Shaping a minibinder for a bacterial uracil-DNA glycosylase-like protein

How can a small protein grip a surface made largely of loops, where arginines mingle with aromatic rings and exposed backbone? Charges and polar groups need partners when they lose water, while rings need something to lie against. This is the problem posed by the target, a bacterial uracil-DNA glycosylase-like domain-containing protein.

Target sequence: MTEEQLQALRAAISVCRRCRDEPARGEGHRLPHEPRPVAVLSASARILIAGQAPGLRVHESGLPFNDASGDRLRQWLSVDRAAFYDQRNFAIVPMGFCFPGYDRHGSDLPPRSECAPLWRQRAMDAMPQIELVLAVGHYAQRWHLGTDCPKSMTETVRNWQRYAKRNSGISVLPLPHPSWRNTGWLRRHPWFEAELLPFLRERVQALTI

Starting binder, 78 residues: MTRRELMIAFAREYFLPIEYDDEADPDEPSSPEARAAFAAFLEKHGLTEAQGEDLTEFYHRYYADDPDEFIRRFEAAQ

Predicted starting complex, target first:
Amino acid sequence: MTEEQLQALRAAISVCRRCRDEPARGEGHRLPHEPRPVAVLSASARILIAGQAPGLRVHESGLPFNDASGDRLRQWLSVDRAAFYDQRNFAIVPMGFCFPGYDRHGSDLPPRSECAPLWRQRAMDAMPQIELVLAVGHYAQRWHLGTDCPKSMTETVRNWQRYAKRNSGISVLPLPHPSWRNTGWLRRHPWFEAELLPFLRERVQALTI
Amino acid sequence: MTRRELMIAFAREYFLPIEYDDEADPDEPSSPEARAAFAAFLEKHGLTEAQGEDLTEFYHRYYADDPDEFIRRFEAAQ
Repeated sequence: MTEEQLQALRAAISVCRRCRDEPARGEGHRLPHEPRPVAVLSASARILIAGQAPGLRVHESGLPFNDASGDRLRQWLSVDRAAFYDQRNFAIVPMGFCFPGYDRHGSDLPPRSECAPLWRQRAMDAMPQIELVLAVGHYAQRWHLGTDCPKSMTETVRNWQRYAKRNSGISVLPLPHPSWRNTGWLRRHPWFEAELLPFLRERVQALTI
Repeated sequence: MTRRELMIAFAREYFLPIEYDDEADPDEPSSPEARAAFAAFLEKHGLTEAQGEDLTEFYHRYYADDPDEFIRRFEAAQ
């Protein structure tokens, strides 16, 4: 993939209005605000962070993971902001590029279903140098693991060695979403910090500059 | 109850304790438990649904793990 082709894809993503202008589920389900796609495609990063979707603060700033979830993710990766936002280290491509909103009880709406079918394979084809995908949350895990993905995120993450230690193809490391709403999950699953995080940190050190 | 006290109560009693449900209905992401807790908070404090929704918006905008820091951020933005 040429640098010109990557830049063309970045430009096309940046002006996408599909969820506002042509929502898949009809006018009653259109994005309720102006779209602001947030993604970082990289010509050289060996790690792809496959997030779910921007939250409100990411939508307002345009900077992926510029929120408390991002603070936790950077802590898991053991990187500072400079290393995290260096495109030589990480591509950051969520399942949905635009903030989907929250429900009225304060829970995150899912990534827009229109987005991945339109863009995701094109983005992956544009970055053939990716060696490791960090599949953050269930939606990214379903896409990147396909029919092999268990029904629950907990089961998927618990079986992380099965996907991350493959000898061929792109390695996929499933992670729970780093949201503050997952703090209870983290407490209930101490193997995540004890077993998965050391492996993750070693891979990050090996694949970043 | 002052507005400040209500915002702290909202954070502690509702907003911080609710968790992801990785099997949630994508069309109704809040779990039945979260919806029940929201309704209970509204009833306890005599709030309308619109008032509860305003509190969630404020918390998402000024979010912090610590309710006192949440309040500091909100007040600083005034």

All structures and changes in binding here come from computation, not experiment. Each trial makes its substitutions in the binder, starting from the best design so far.

Q: Loop residue Y20 lies against target H177, S179, R181 and N182, and R35 in helix 2 rests on target H105. What do Y20F and R35H do?

A: They bring a large predicted loss and are dropped. The variant cannot be placed reliably on the target, so contacts offer no explanation.

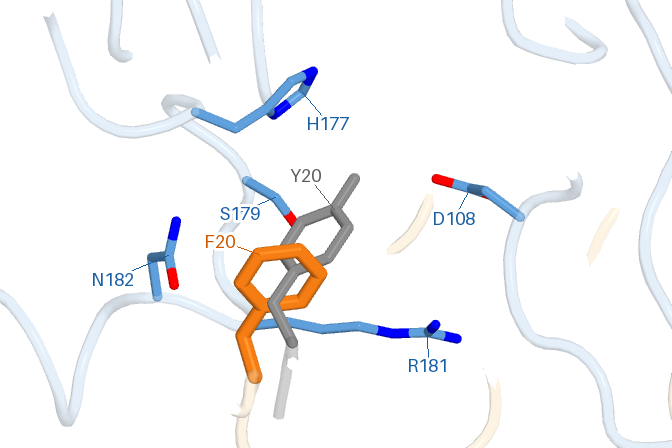
Y20F near target H177, S179, R181 and N182, with the old side chain gray, the new one orange and target residues blue. In every panel, a dashed line is a polar contact in that particular model; the text counts only contacts that most of the models share.

Q: What if Y20F comes instead with Y63D, replacing a loop tyrosine that touches target A68 and W180?

A: The pair is predicted to be harmless, but offers no gain and is not kept. F20 retains the backbone hydrogen bond to target R181, while D63 bonds to the backbone of target A68. This tolerance suggests that R35H was the main trouble earlier.

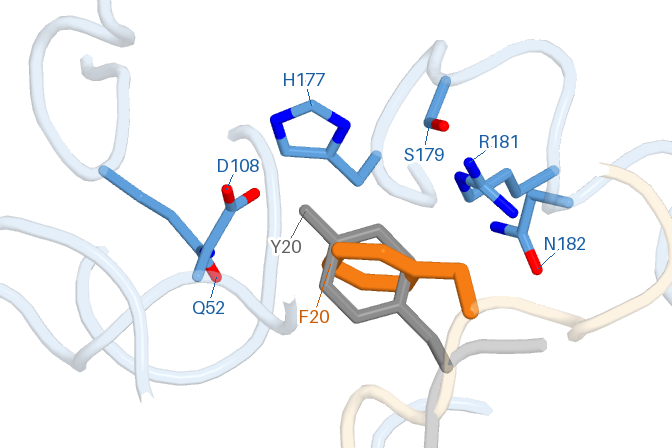
Y20F among target Q52, D108, H177 and R181.

Q: Loop residue D27 forms a salt bridge with target R25, and D65, in another loop, grazes target W180. How do D27Q and D65T fare?

A: Predicted binding is about level, and the starting design stays. The salt bridge disappears while T65 settles against target W180, so a loss and a gain may cancel.

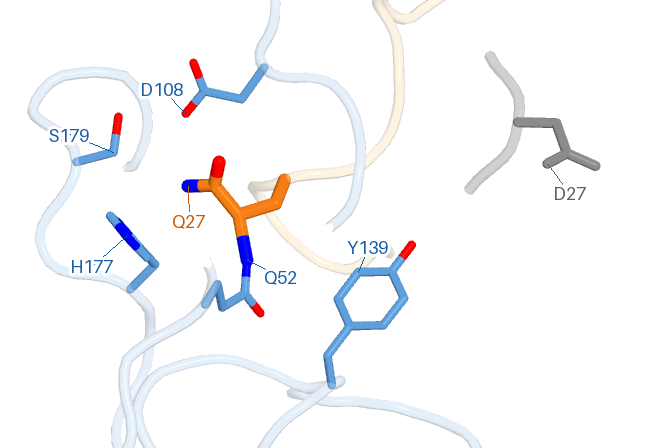
D27Q near target Q52, D108 and Y139, with the old binder laid onto the new pose.

Q: D27E lengthens the acid paired with target R25, and A34Q replaces a helix 2 alanine with no lasting contact. What follows?

A: A predicted gain, and both carry forward. E27 keeps the salt bridge, and Q34 hydrogen-bonds to target S107, R181 and the H105 backbone. The amide probably helps by reaching polar groups that alanine cannot, though neither substitution is tested alone.

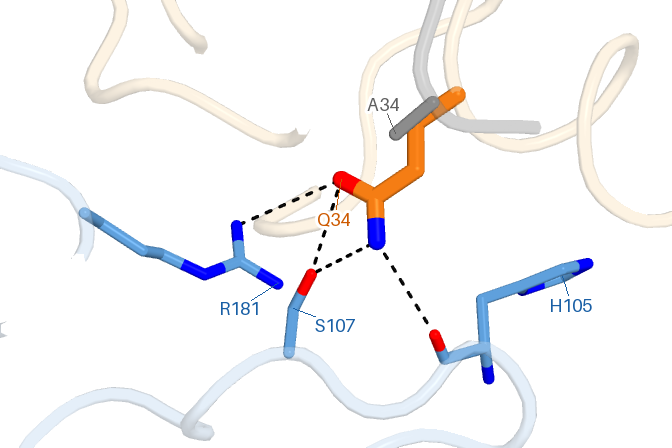
A34Q beside target H105, S107 and R181.

Q: F15 in helix 1 touches target G106 and W180, and Q34 makes the bonds just described. What comes of F15R with Q34G?

A: The variant badly underperforms in silico and is discarded. No dependable model of the complex emerges. Glycine removes the amide and may loosen the helix, while arginine may be unwelcome near an arginine-rich surface.

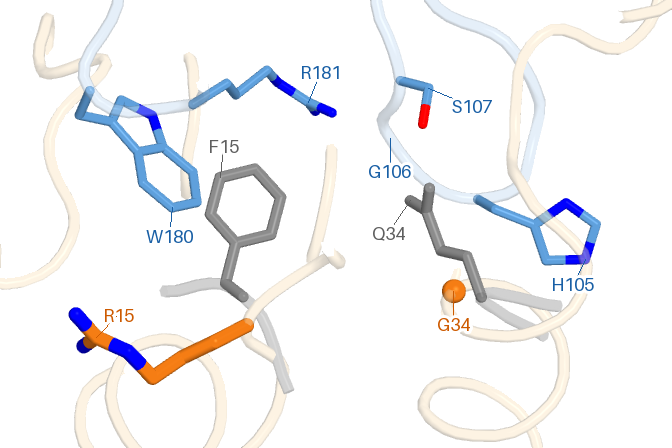
Q34G and F15R with target H105, G106, S107, W180 and R181.

Q: Loop residue D22 hydrogen-bonds to target S152 and T154, and R35 leans on target H105. What is the effect of D22T and R35S?

A: They are predicted to be very harmful and are left behind. T22 holds no steady contact, and binder I18, Y20 and Q34 each lose an interaction. S35 hydrogen-bonds to target H105, which apparently cannot make up for the lost bonds and packing.

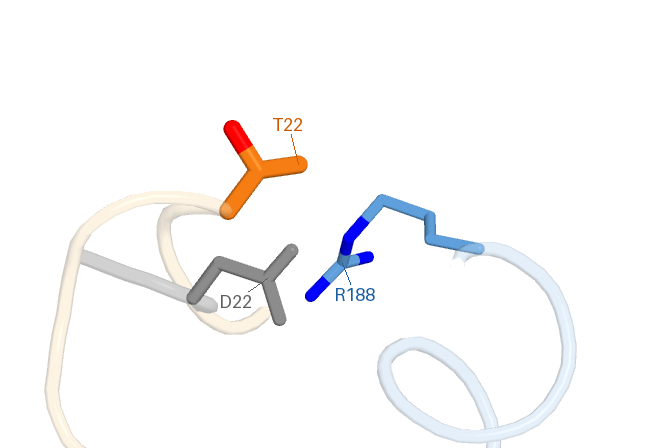
D22T and target R188, with the old binder laid onto the new pose.

Q: With E27 paired to target R25 and R35 against target H105, how do E27Y and R35D perform?

A: The predicted loss is large, so neither stays. The binding arrangement is too uncertain to interpret. Each replacement of R35 has accompanied a large loss, hinting that its long side chain matters, but always alongside another substitution.

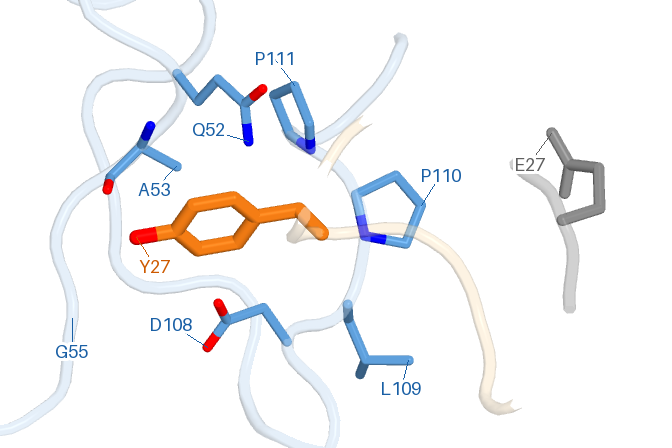
E27Y near target D108, L109 and P110, with the variant laid onto the earlier design's pose.

Q: Loop residue E23 has no regular partner, and E49 in helix 3 only brushes target R104. What about E23D and E49Q?

A: This variant outperforms the best design so far in silico and replaces it. Q49 lies along target R104 and hydrogen-bonds to its backbone, while D23 skims target S152, M153 and T154. An amide can donate hydrogen bonds as well as accept them, which may suit exposed backbone, although D23 could also contribute.

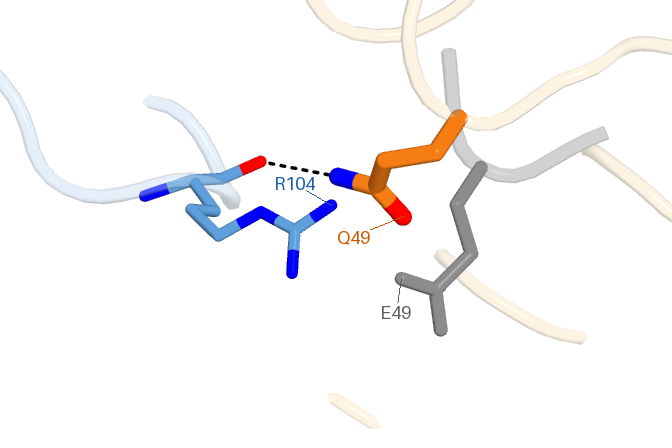
E49Q beside target R104.

Q: In the current model, neither F15 nor loop residue A24 keeps in contact with the target. Do F15M and A24G matter?

A: They give a predicted loss and are not adopted. M15 and binder P67 meet target W180 as binder Y63 leaves it, and G24 remains unengaged. That exchange, or a floppier loop, might be the cost.

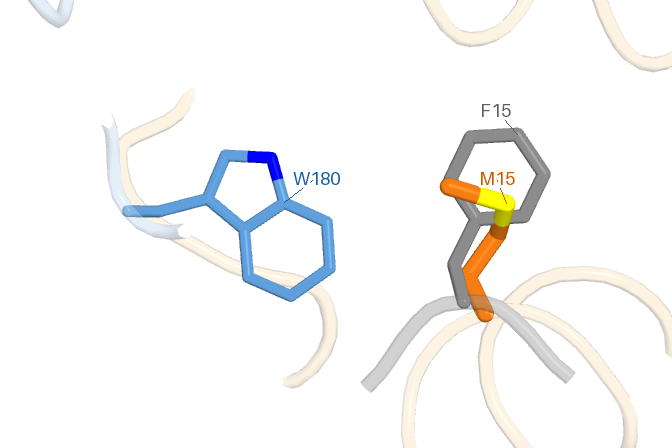
F15M beside target W180.

Q: D23 lightly touches target S152 through T154. H60 in helix 3 sits against target Y102 and hydrogen-bonds to the backbone of target G106. What happens with D23M and H60L?

A: Predicted binding falls sharply, and the pair is rejected. L60 still meets target Y102 but loses the hydrogen bond, M23 merely grazes target K151, and binder Q49 loses its packing against target R104. Nonpolar side chains probably serve these backbone-facing positions poorly.

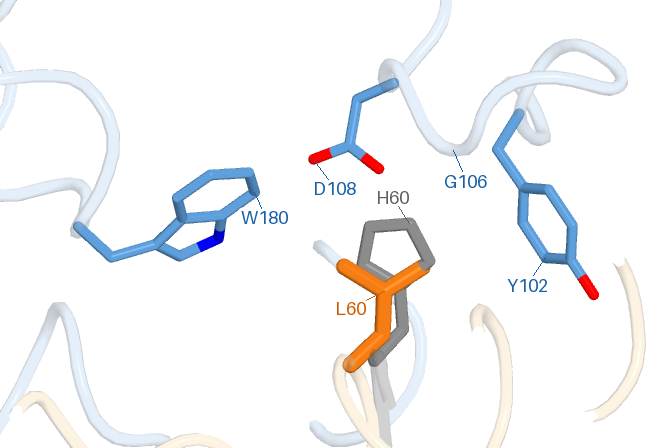
H60L among target Y102, G106, D108 and W180.

Q: D22 now rests on target M153, and Y63 on target A68 and W180. Where do D22N and Y63D lead?

A: Together they are predicted to be helpful, and both are kept. N22 stays on target M153 and hydrogen-bonds to target N182 and, through its own backbone, target H138. Binder Y20 gains contacts with target Q52, H177 and S179, and D63 meets target R57. Since Y63D brought no gain when paired with Y20F, N22 is the likelier contributor, though it is not isolated.

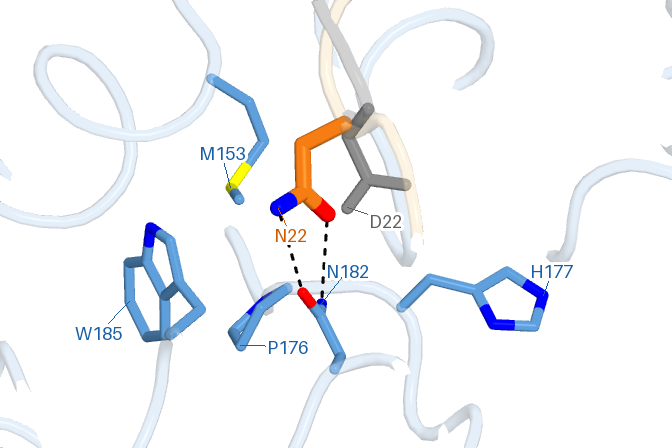
D22N among target M153, H177, N182 and W185.

Q: F38 in helix 2 presses on target H105, and Q49 engages target R104. What results from shortening both, with F38A and Q49T?

A: A large predicted loss, so both revert. A38 still touches target H105, but T49 loses hold of target R104, and binder E53 loses its salt bridge to that arginine. The smaller side chains probably cover this target loop less well.

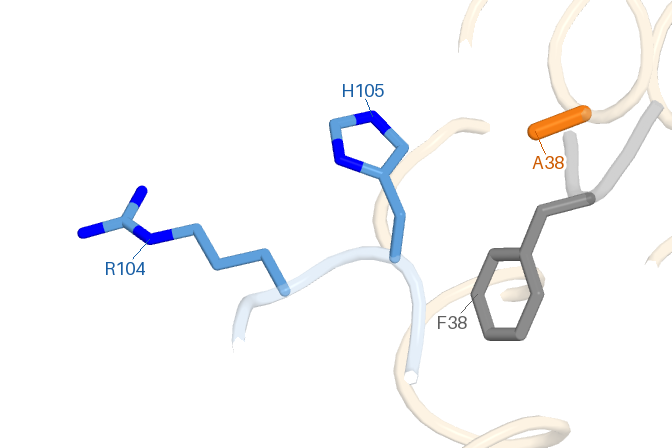
F38A beside target R104 and H105.

Q: N22 contacts target H138, M153 and N182, while D23 now meets target S152 and the M153 backbone. How do N22D and D23S compare?

A: They underperform in silico and are set aside. D22 bonds to the backbone of target T154 instead of target H138 and N182, and S23 finds no steady partner. The amide followed by an acid seems to match this patch better.

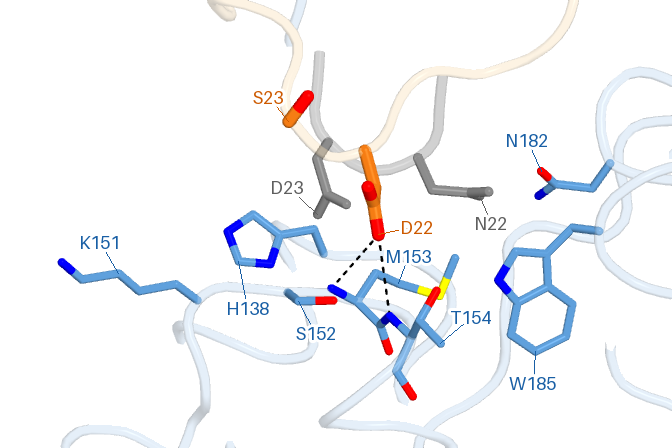
N22D and D23S near target H138, S152, M153, T154 and N182.

Q: E27 pairs with target R25, and Q34 bonds to target H105 and S107. What do the aromatic substitutions E27Y and Q34F do?

A: They are predicted to be very harmful and go no further. Y27 has no lasting contact, and F34 lies against target S107 and R181. That packing probably cannot replace the lost salt bridge and hydrogen bonds.

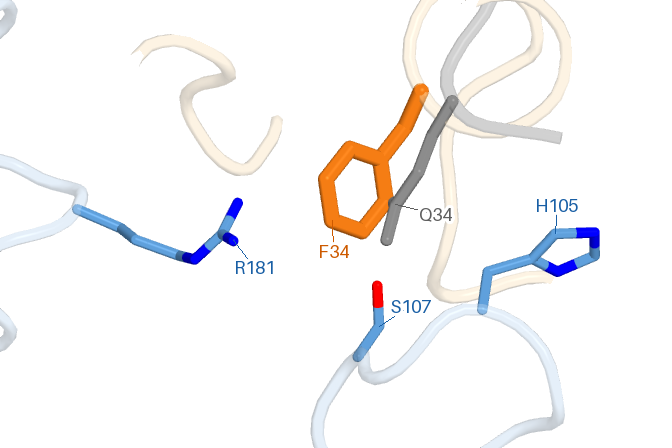
Q34F beside target H105, S107 and R181.

Q: Q34I changes the same glutamine, and E57Y replaces a helix 3 residue that just reaches target L56. What is the result?

A: The pair brings a predicted loss and is not retained. Y57 nestles against target L56, F99 and Y102, but I34 hardly reaches target H105 and S107, and binder Y20 trades target Q52, H177 and S179 for target D108. Losing the amide and shifting Y20 may outweigh the new packing.

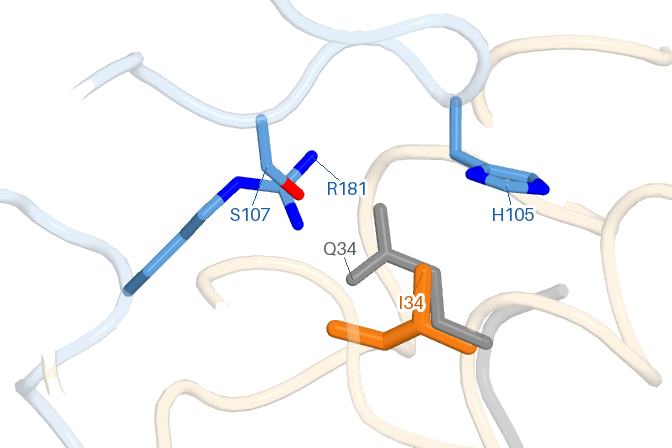
Q34I beside target H105, S107 and R181.

The best design overall carries D22N, E23D, D27E, A34Q, E49Q and Y63D. It far outperforms the start in silico, and its interface is modelled with confidence.

Final sequence: MTRRELMIAFAREYFLPIEYDNDADPEEPSSPEQRAAFAAFLEKHGLTQAQGEDLTEFYHRYDADDPDEFIRRFEAAQ

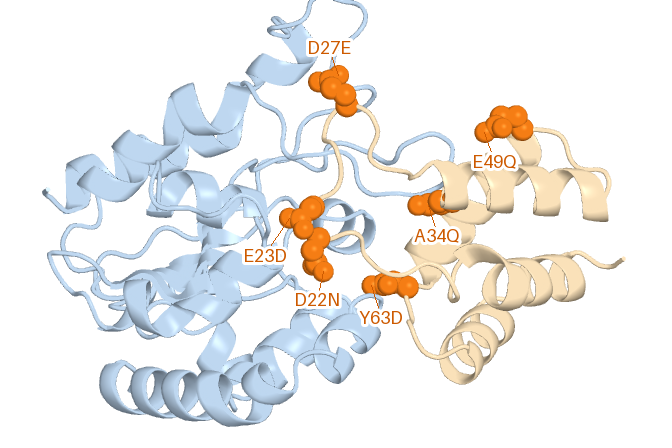
The whole final complex, with the target pale blue, the binder pale orange and side chains that differ from the start as orange spheres.

The predictions favor a binder that both covers and hydrogen-bonds to the target loop from Y102 to S107. That means amides at binder positions 34 and 49, serine at 30 and histidine at 60, with the large R35 and F38 against target H105. They also favor an aromatic ring at binder position 20 beside target H177 and R181, an amide at 22 and a short acid at 23. Binder E19, E27 and E53 supply acids for target R188, R25 and R104, respectively.

Because the substitutions come in pairs, these preferences remain inferences. With that caution, the predictions argue against shrinking the side chains around target R104 and H105, introducing glycine, or trading hydrogen-bonding side chains for nonpolar bulk.